User: The target is a BrnT family toxin from Paenibacillus: MFDDEEDLFIWDDHNIDHIARHGVLPDEAEEAFWDEDRLPFHAHSGHRGIIGATDEGRRLVVIFVKKEGNRIRVITARNAEADEKKLYNKRRSSR

The starting binder is a nanobody: EVQLVESGGGLVQPGGSLTLSCAASGSSFRVHTMAWYRQAPGKKRELVAGITRRGRAYYMDSVKGRFTISRDNAKNSVYLQMNSLRAEDTAVYYCTAVVTDLADDDVYMYWGQGTLVTVSS

Predicted structure:
């Protein structure tokens, strides 16, 4: 889906401040996005999302939109809820 | 449970400097992200700077180049060095920390009580 060798993420004051209110910084959202075991889904808004783990094991939900040039703008990122953690764990077990 | 205690606020002249400190205390916890927010009278609370456990720092454009965030993981503490202060930096500054409670393995976000910074002649 994305080229791992390129800088894919668009960060500005608005989206950095937004995810910080959920206790997430850009580095953590990117880690969750690159989790090989991430669970992709379509959010109710029509945006794309993933459930992924950071290097420290935090399970996050990251909602994003694709931009031109293989770039991604993160719309929001937050800690995964209990049911979302269960979905993530179940998918990993079945792989 | 985790408690955050800020210190270092005060009255300073334009162009001056202050260092804010915040320490997380409690039992059986791991601190991830720490950050500083501020709220001026009549305005929304806004992020100032954040820092990951590994030391990666992020700054809002309004403070970039003037403020430096740092942390000491052994003390579960975060610091904000504020230089070249301006009147518009006047606000109550709040420390935040994202914490895993090792007893239940859940993640919580804590806020301090706030410390007032006033930049005035």
């Amino acid at each position: 889906m994305f080229d791992d060798e390129e800088d894919l993420f668009i960060w500005d004051d608005h989206n950095i401040d937004h995810i910080a209110r959920h206790g997430v910084l850009p580095d953590e959202a990117e880690e969750a996005f690159w989790d090989e075991d991430r669970l992709p889904f379509h959010a109710h808004s029509g945006h794309r999302g993933i459930i992924g783990a950071t290097d420290e094991g935090r399970r996050l939900v990251v909602i994003f939109v694709k931009k031109e040039g293989n770039r991604i703008r993160v719309i929001t990122a937050r800690n995964a809820e209990a049911d979302e953690k269960k979905l993530y764990n179940k998918r990993r077990s079945s792989r | 449970e985790v408690q955050l205690v800020e210190s270092g606020g005060g009255l300073v002249q334009p162009g001056g400097s202050l260092t804010l400190s915040c320490a997380a205390s409690g039992s059986s916890f791991r601190v991830h992200t720490m950050a500083w927010y501020r709220q001026a009278p009549g305005k929304k609370r806004e992020l100032v700077a954040g820092i990951t456990r590994r030391g990666r720092a992020y700054y809002m454009d309004s403070v970039k180049g003037r403020f430096t965030i740092s942390r000491d993981n052994a003390k579960n503490s975060v610091y904000l060095q504020m230089n070249s202060l301006r009147a518009e930096d006047t606000a109550v500054y709040y420390c935040t920390a994202v914490v895993t409670d090792l007893a239940d393995d859940d993640v919580y976000m804590y806020w301090g009580q706030g410390t007032l910074v006033t930049v005035s002649s």

Where does it sit?

Advisor: It covers a largely acidic patch. Numbering each chain sequentially, its CDR1 and CDR2 loops meet target Leu25, Asp27, Glu28, Asp55 and Glu56. CDR3 touches target Gly23 and Asn79, while the framework lies along the target helix carrying Asp13, Ala20 and Arg21.

The binding verdicts are computed from predicted structures, so neither is measured. Each round compares one replacement in the binder with the template, the best design so far.

User: Would you expect valine 107 to serine to destabilise the complex?

Advisor: No, predicted stability stays about the same, and the template keeps Val107. Both side chains rest against target Asn79, so this contact seems not to require a hydrophobic residue. A few hydrogen bonds shift elsewhere, with no clear net effect.

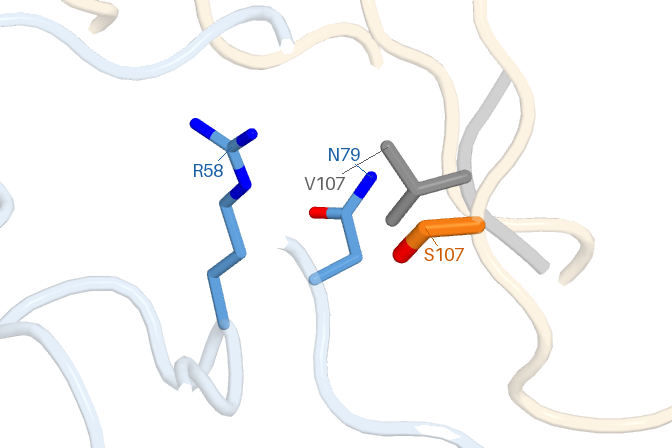
Binder valine 107 to serine near target Arg58 and Asn79, with the old side chain gray, the new one orange and target residues blue. Only one of the repeated predictions is pictured each time, with dashes for its possible hydrogen bonds; the text goes by what most predictions agree on, which may be fewer bonds.

User: Does isoleucine 51 to leucine impair binding?

Advisor: Yes, predicted binding is severely impaired. Binder Ile51 in CDR2 only grazes target Leu25, yet the variant cannot be placed reliably on the target. So faint a contact does not explain the loss.

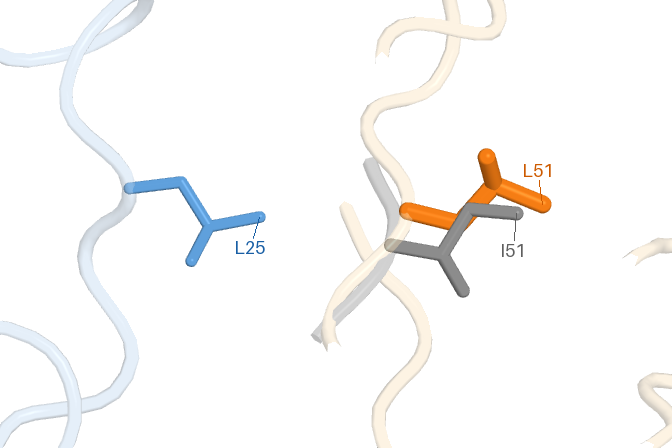
Binder isoleucine 51 to leucine, with target Leu25.

User: Is isoleucine 51 to tryptophan bad news for binding?

Advisor: Yes, binding is expected to suffer, and Ile51 stays. Again, a light touch on target Leu25 gives way to an uncertain placement. Since both an isomer and a larger residue fare worse, isoleucine's shape may help support the loop.

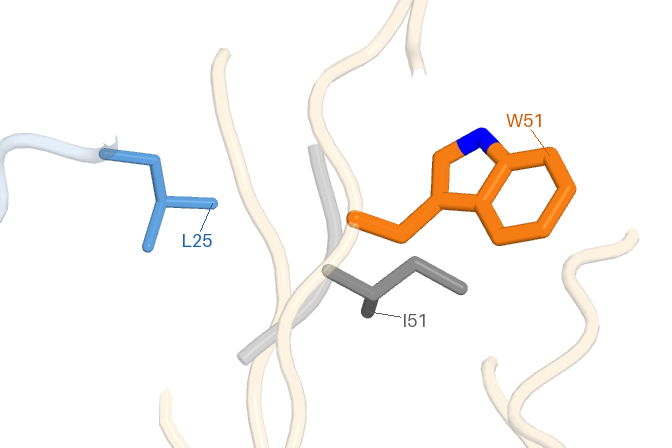
Binder isoleucine 51 to tryptophan, with target Leu25.

User: I'm deciding whether to order histidine 32 to tryptophan. Does it bind better or worse than the template?

Advisor: Far worse; predicted binding drops sharply. Binder His32 in CDR1 hydrogen-bonds to target Glu56 and lies against target Arg58. With tryptophan, no dependable arrangement emerges, perhaps because the larger ring cannot fit the same way.

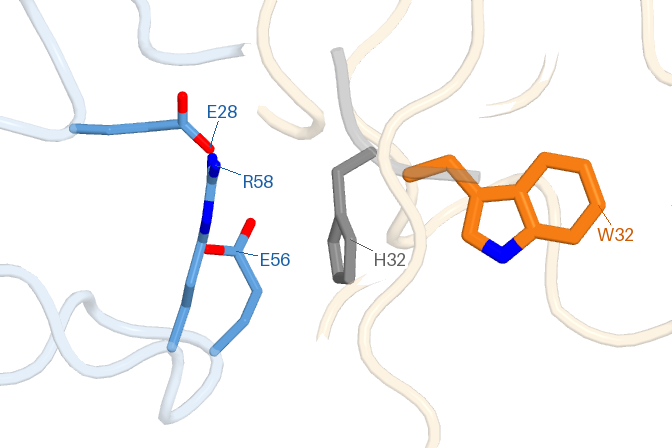
Binder histidine 32 to tryptophan, with target Glu28, Glu56 and Arg58.

User: With tyrosine 58 to valine, does the binder become less sticky?

Advisor: No, it is predicted to become stickier, and Val58 enters the template. Binder Tyr58 lies across target Leu25, Pro26 and Asp27, hydrogen-bonding to the Asp27 backbone. Valine gives up Asp27, keeps the other two and adds target Ile16. A compact hydrophobic side chain may suit this nonpolar cluster well enough to outweigh the lost bond.

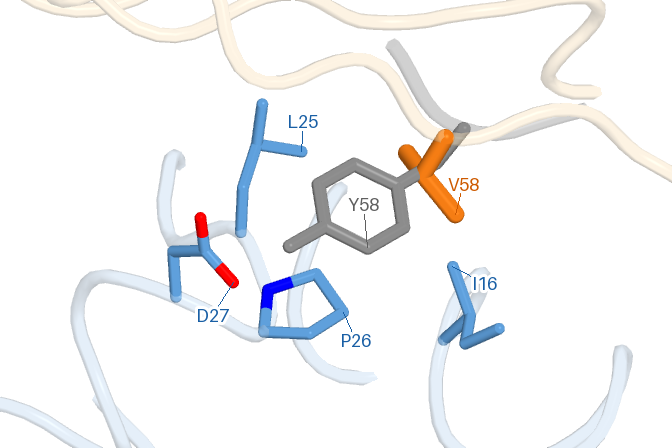
Binder tyrosine 58 to valine, with target Ile16, Leu25, Pro26 and Asp27.

User: Would you expect arginine 53 to lysine to destabilise the complex?

Advisor: No, modelled stability is about level, so Arg53 remains. Both residues lean on target Glu56, but only arginine forms a salt bridge with it. That bridge appears dispensable, at least while the positive charge is kept.

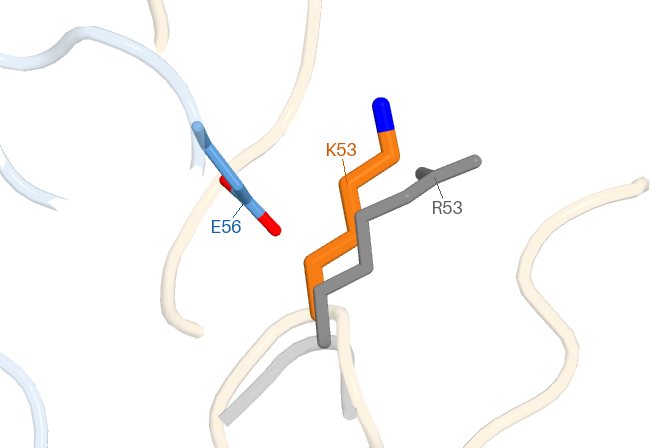
Binder arginine 53 to lysine, with target Glu56.

User: Does arginine 56 to lysine impair binding?

Advisor: No, predicted binding is left intact, and the template stands. Lysine still touches target Asp27 but lacks the salt bridge made by binder Arg56. Surface charge pairs often add little because water competes for them, which may apply here.

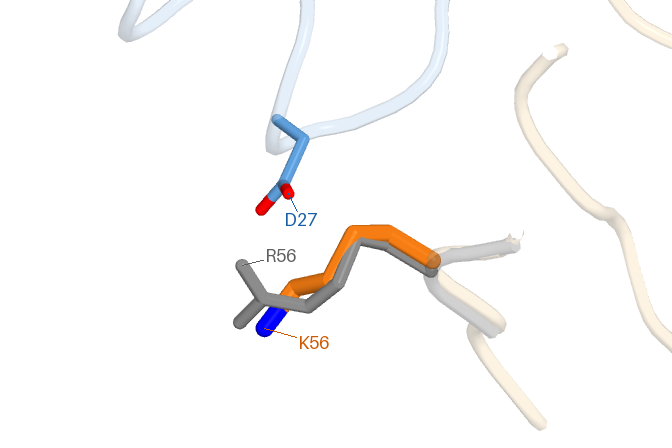
Binder arginine 56 to lysine, with target Asp27.

User: Real talk, is histidine 32 to lysine bad news?

Advisor: Yes, computed binding suffers, so His32 stays. Lysine keeps the contact with target Arg58, but its hydrogen bond goes to the backbone of target Glu56. New hydrogen bonds elsewhere do not compensate, suggesting that histidine's geometry matters more than a positive charge.

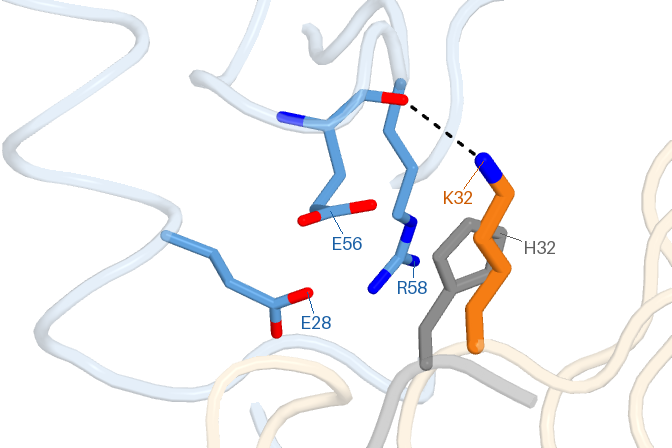
Binder histidine 32 to lysine, with target Glu28, Glu56 and Arg58.

User: If I order aspartate 104 to threonine, should I expect better or worse binding?

Advisor: Better; predicted binding improves, and Thr104 joins the template. Neither residue at this CDR3 position holds a lasting contact with the target. However, neighbouring binder Asp105 gains salt bridges to target Arg59 and Lys85, plus a hydrogen bond from its backbone to Lys85. Removing the adjacent negative charge may let the loop settle where Asp105 can reach them.

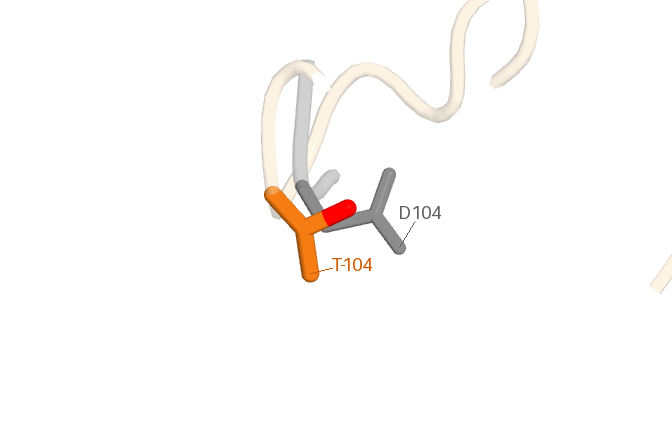
Binder aspartate 104 to threonine, with no target residue close enough to show.

User: Does threonine 33 to asparagine make the binder less sticky?

Advisor: No, stickier by prediction, and the template takes Asn33. Binder Thr33 touches target Leu25 and hydrogen-bonds to target Glu28. Asparagine keeps both interactions, also presses against Glu28, and adds a hydrogen bond to the backbone of target Gly23. Its longer amide side chain seems able to span the two polar partners.

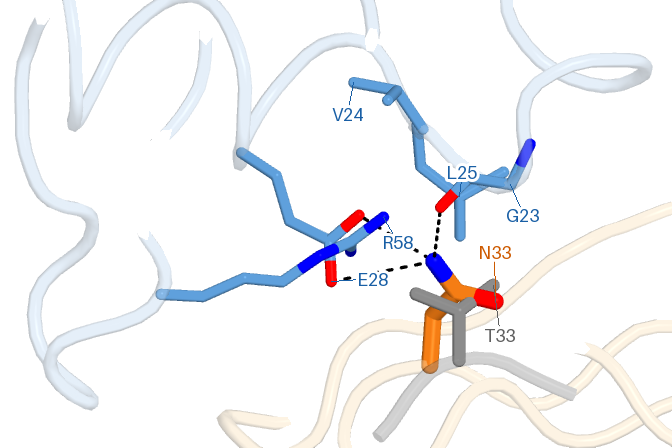
Binder threonine 33 to asparagine, with target Gly23, Leu25 and Glu28.

User: Would you expect valine 98 to lysine to destabilise the complex?

Advisor: Yes, the complex is predicted to be greatly destabilised, so Val98 stays. This CDR3 valine sits against target Gly23, whereas the lysine variant has no reliable placement. Glycine allows a close approach, which probably leaves little room for a long, charged side chain.

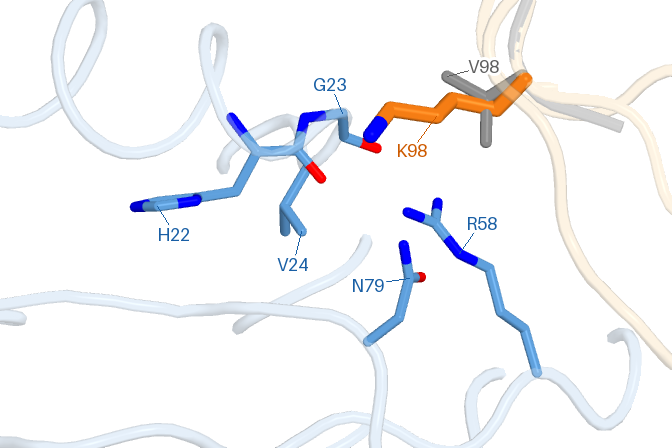
Binder valine 98 to lysine, laid onto the template's pose, with target His22, Gly23, Val24, Arg58 and Asn79.

User: Does arginine 56 to asparagine impair binding?

Advisor: No, expected binding is about the same, and Arg56 remains. Asparagine stays against target Asp27 and exchanges the salt bridge for a hydrogen bond. Together with lysine, this suggests that several polar residues serve here, charged or not.

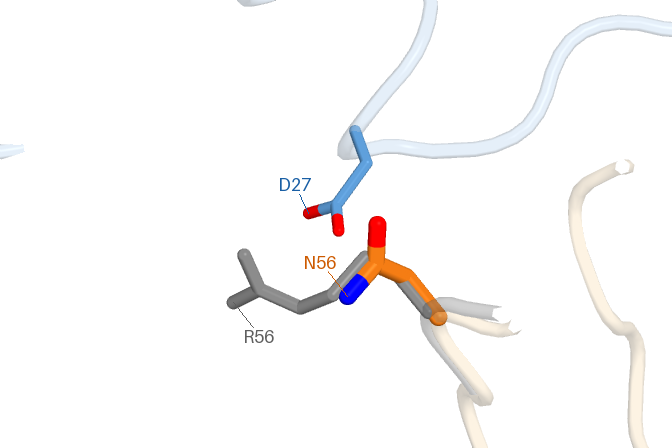
Binder arginine 56 to asparagine, with target Asp27.

User: On the current template, is histidine 32 to tryptophan bad news?

Advisor: Yes, predicted binding again suffers badly. Binder His32 engages target Glu56 and Arg58, while tryptophan makes no persistent contact at all. The replacements adopted in between do not rescue it, so His32 stays.

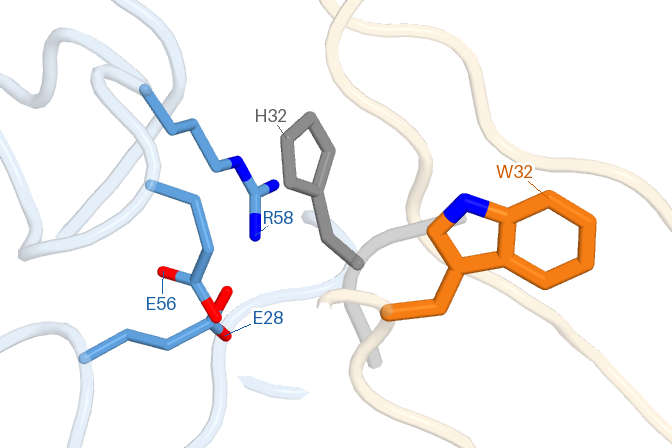
Binder histidine 32 to tryptophan on the updated template, with target Glu28, Glu56 and Arg58.

User: I'm considering ordering threonine 52 to lysine. Does it bind better or worse?

Advisor: Neither, it is predicted to be about the same, so Thr52 stays. Threonine touches target Leu25 and Glu28, while lysine lies along target Asp27 and Glu28 and forms a salt bridge with target Glu31. Despite some other new contacts, binder His32 and Arg53 lose their bonds to target Glu56, and binder Arg54 loses its bridge to target Asp55. The gains and losses plausibly cancel.

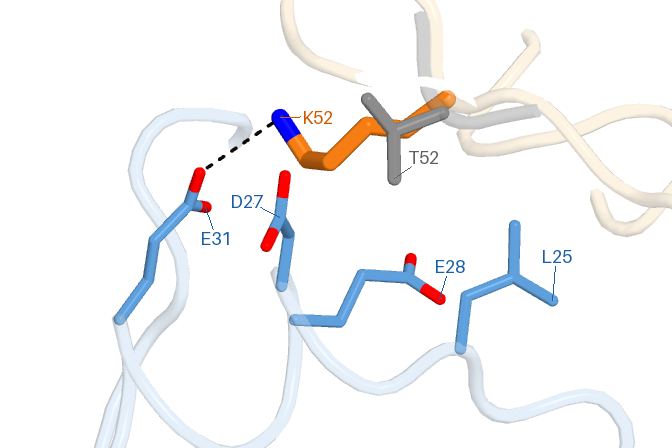
Binder threonine 52 to lysine, with target Leu25, Asp27, Glu28 and Glu31.

User: With valine 107 to threonine, does the binder become less sticky?

Advisor: No, it is modelled as about equally sticky, and Val107 remains. Threonine touches target Asn79 just as valine and serine do, suggesting tolerance for small residues. Elsewhere, binder Met109 picks up target Gly23, while binder His32 loses its hydrogen bond to target Glu56.

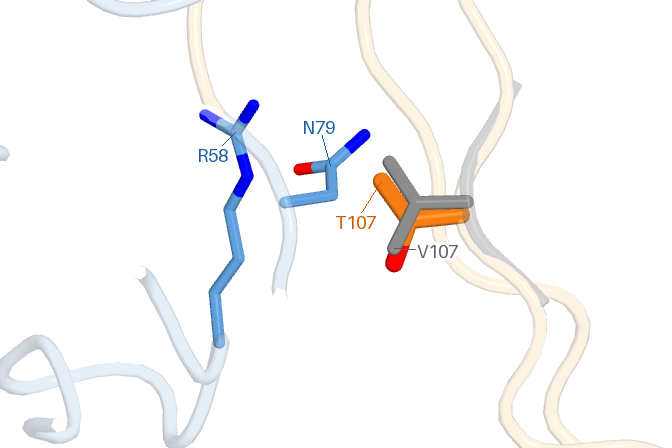
Binder valine 107 to threonine, with target Arg58 and Asn79.

User: Would you expect asparagine 33 to leucine to destabilise the complex?

Advisor: Yes, predicted stability falls, so Asn33 stays. Leucine rests on target Val24 and Leu25 but cannot make asparagine's hydrogen bonds to target Gly23 and Glu28. The two residues are similar in size, so hydrogen bonding probably makes the difference, consistent with asparagine also outranking threonine.

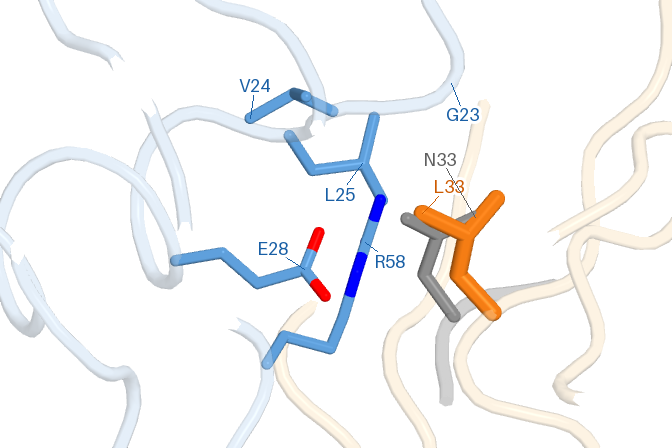
Binder asparagine 33 to leucine, with target Gly23, Val24, Leu25 and Glu28.

User: Which design comes out best overall?

Advisor: The one combining tyrosine 58 to valine, aspartate 104 to threonine and threonine 33 to asparagine. It is predicted to bind far better than the start, with a confidently modelled interface.

Its sequence is: EVQLVESGGGLVQPGGSLTLSCAASGSSFRVHNMAWYRQAPGKKRELVAGITRRGRAVYMDSVKGRFTISRDNAKNSVYLQMNSLRAEDTAVYYCTAVVTDLATDDVYMYWGQGTLVTVSS

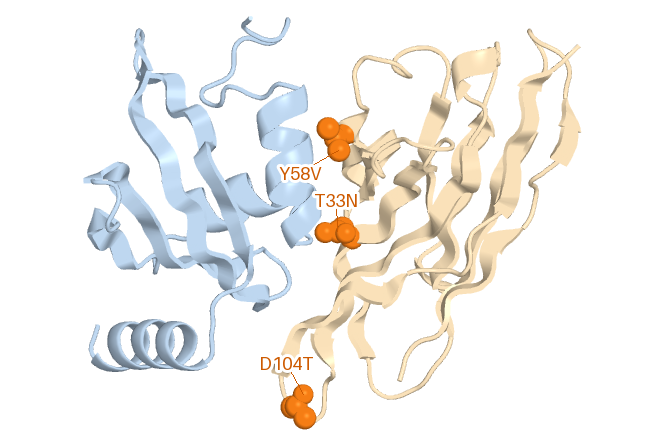
The whole final complex, with the target pale blue, the binder pale orange and side chains that differ from the start as orange spheres.

User: What does this target want from a binder?

Advisor: The predictions favor an amide at binder position 33, linking target Gly23 and Glu28, and histidine at 32, beside target Glu56 and Arg58. They favor compact hydrophobic residues at 58, against target Ile16 and Pro26, and at 98, against target Gly23. Threonine is preferred to aspartate at 104, apparently helping binder Asp105 pair with target Arg59 and Lys85.

Binder positions 52, 53 and 56 face acidic target residues and accept the polar alternatives tried, while 107 accepts small side chains. The framework contacts along the target helix remain untested.

The predictions argue against tryptophan or lysine at binder position 32, leucine at 33, lysine at 98, and leucine or tryptophan in place of Ile51. Although the patch is acidic, none of the added positive charges improves predicted binding, so fit and well-placed hydrogen bonds appear to count for more.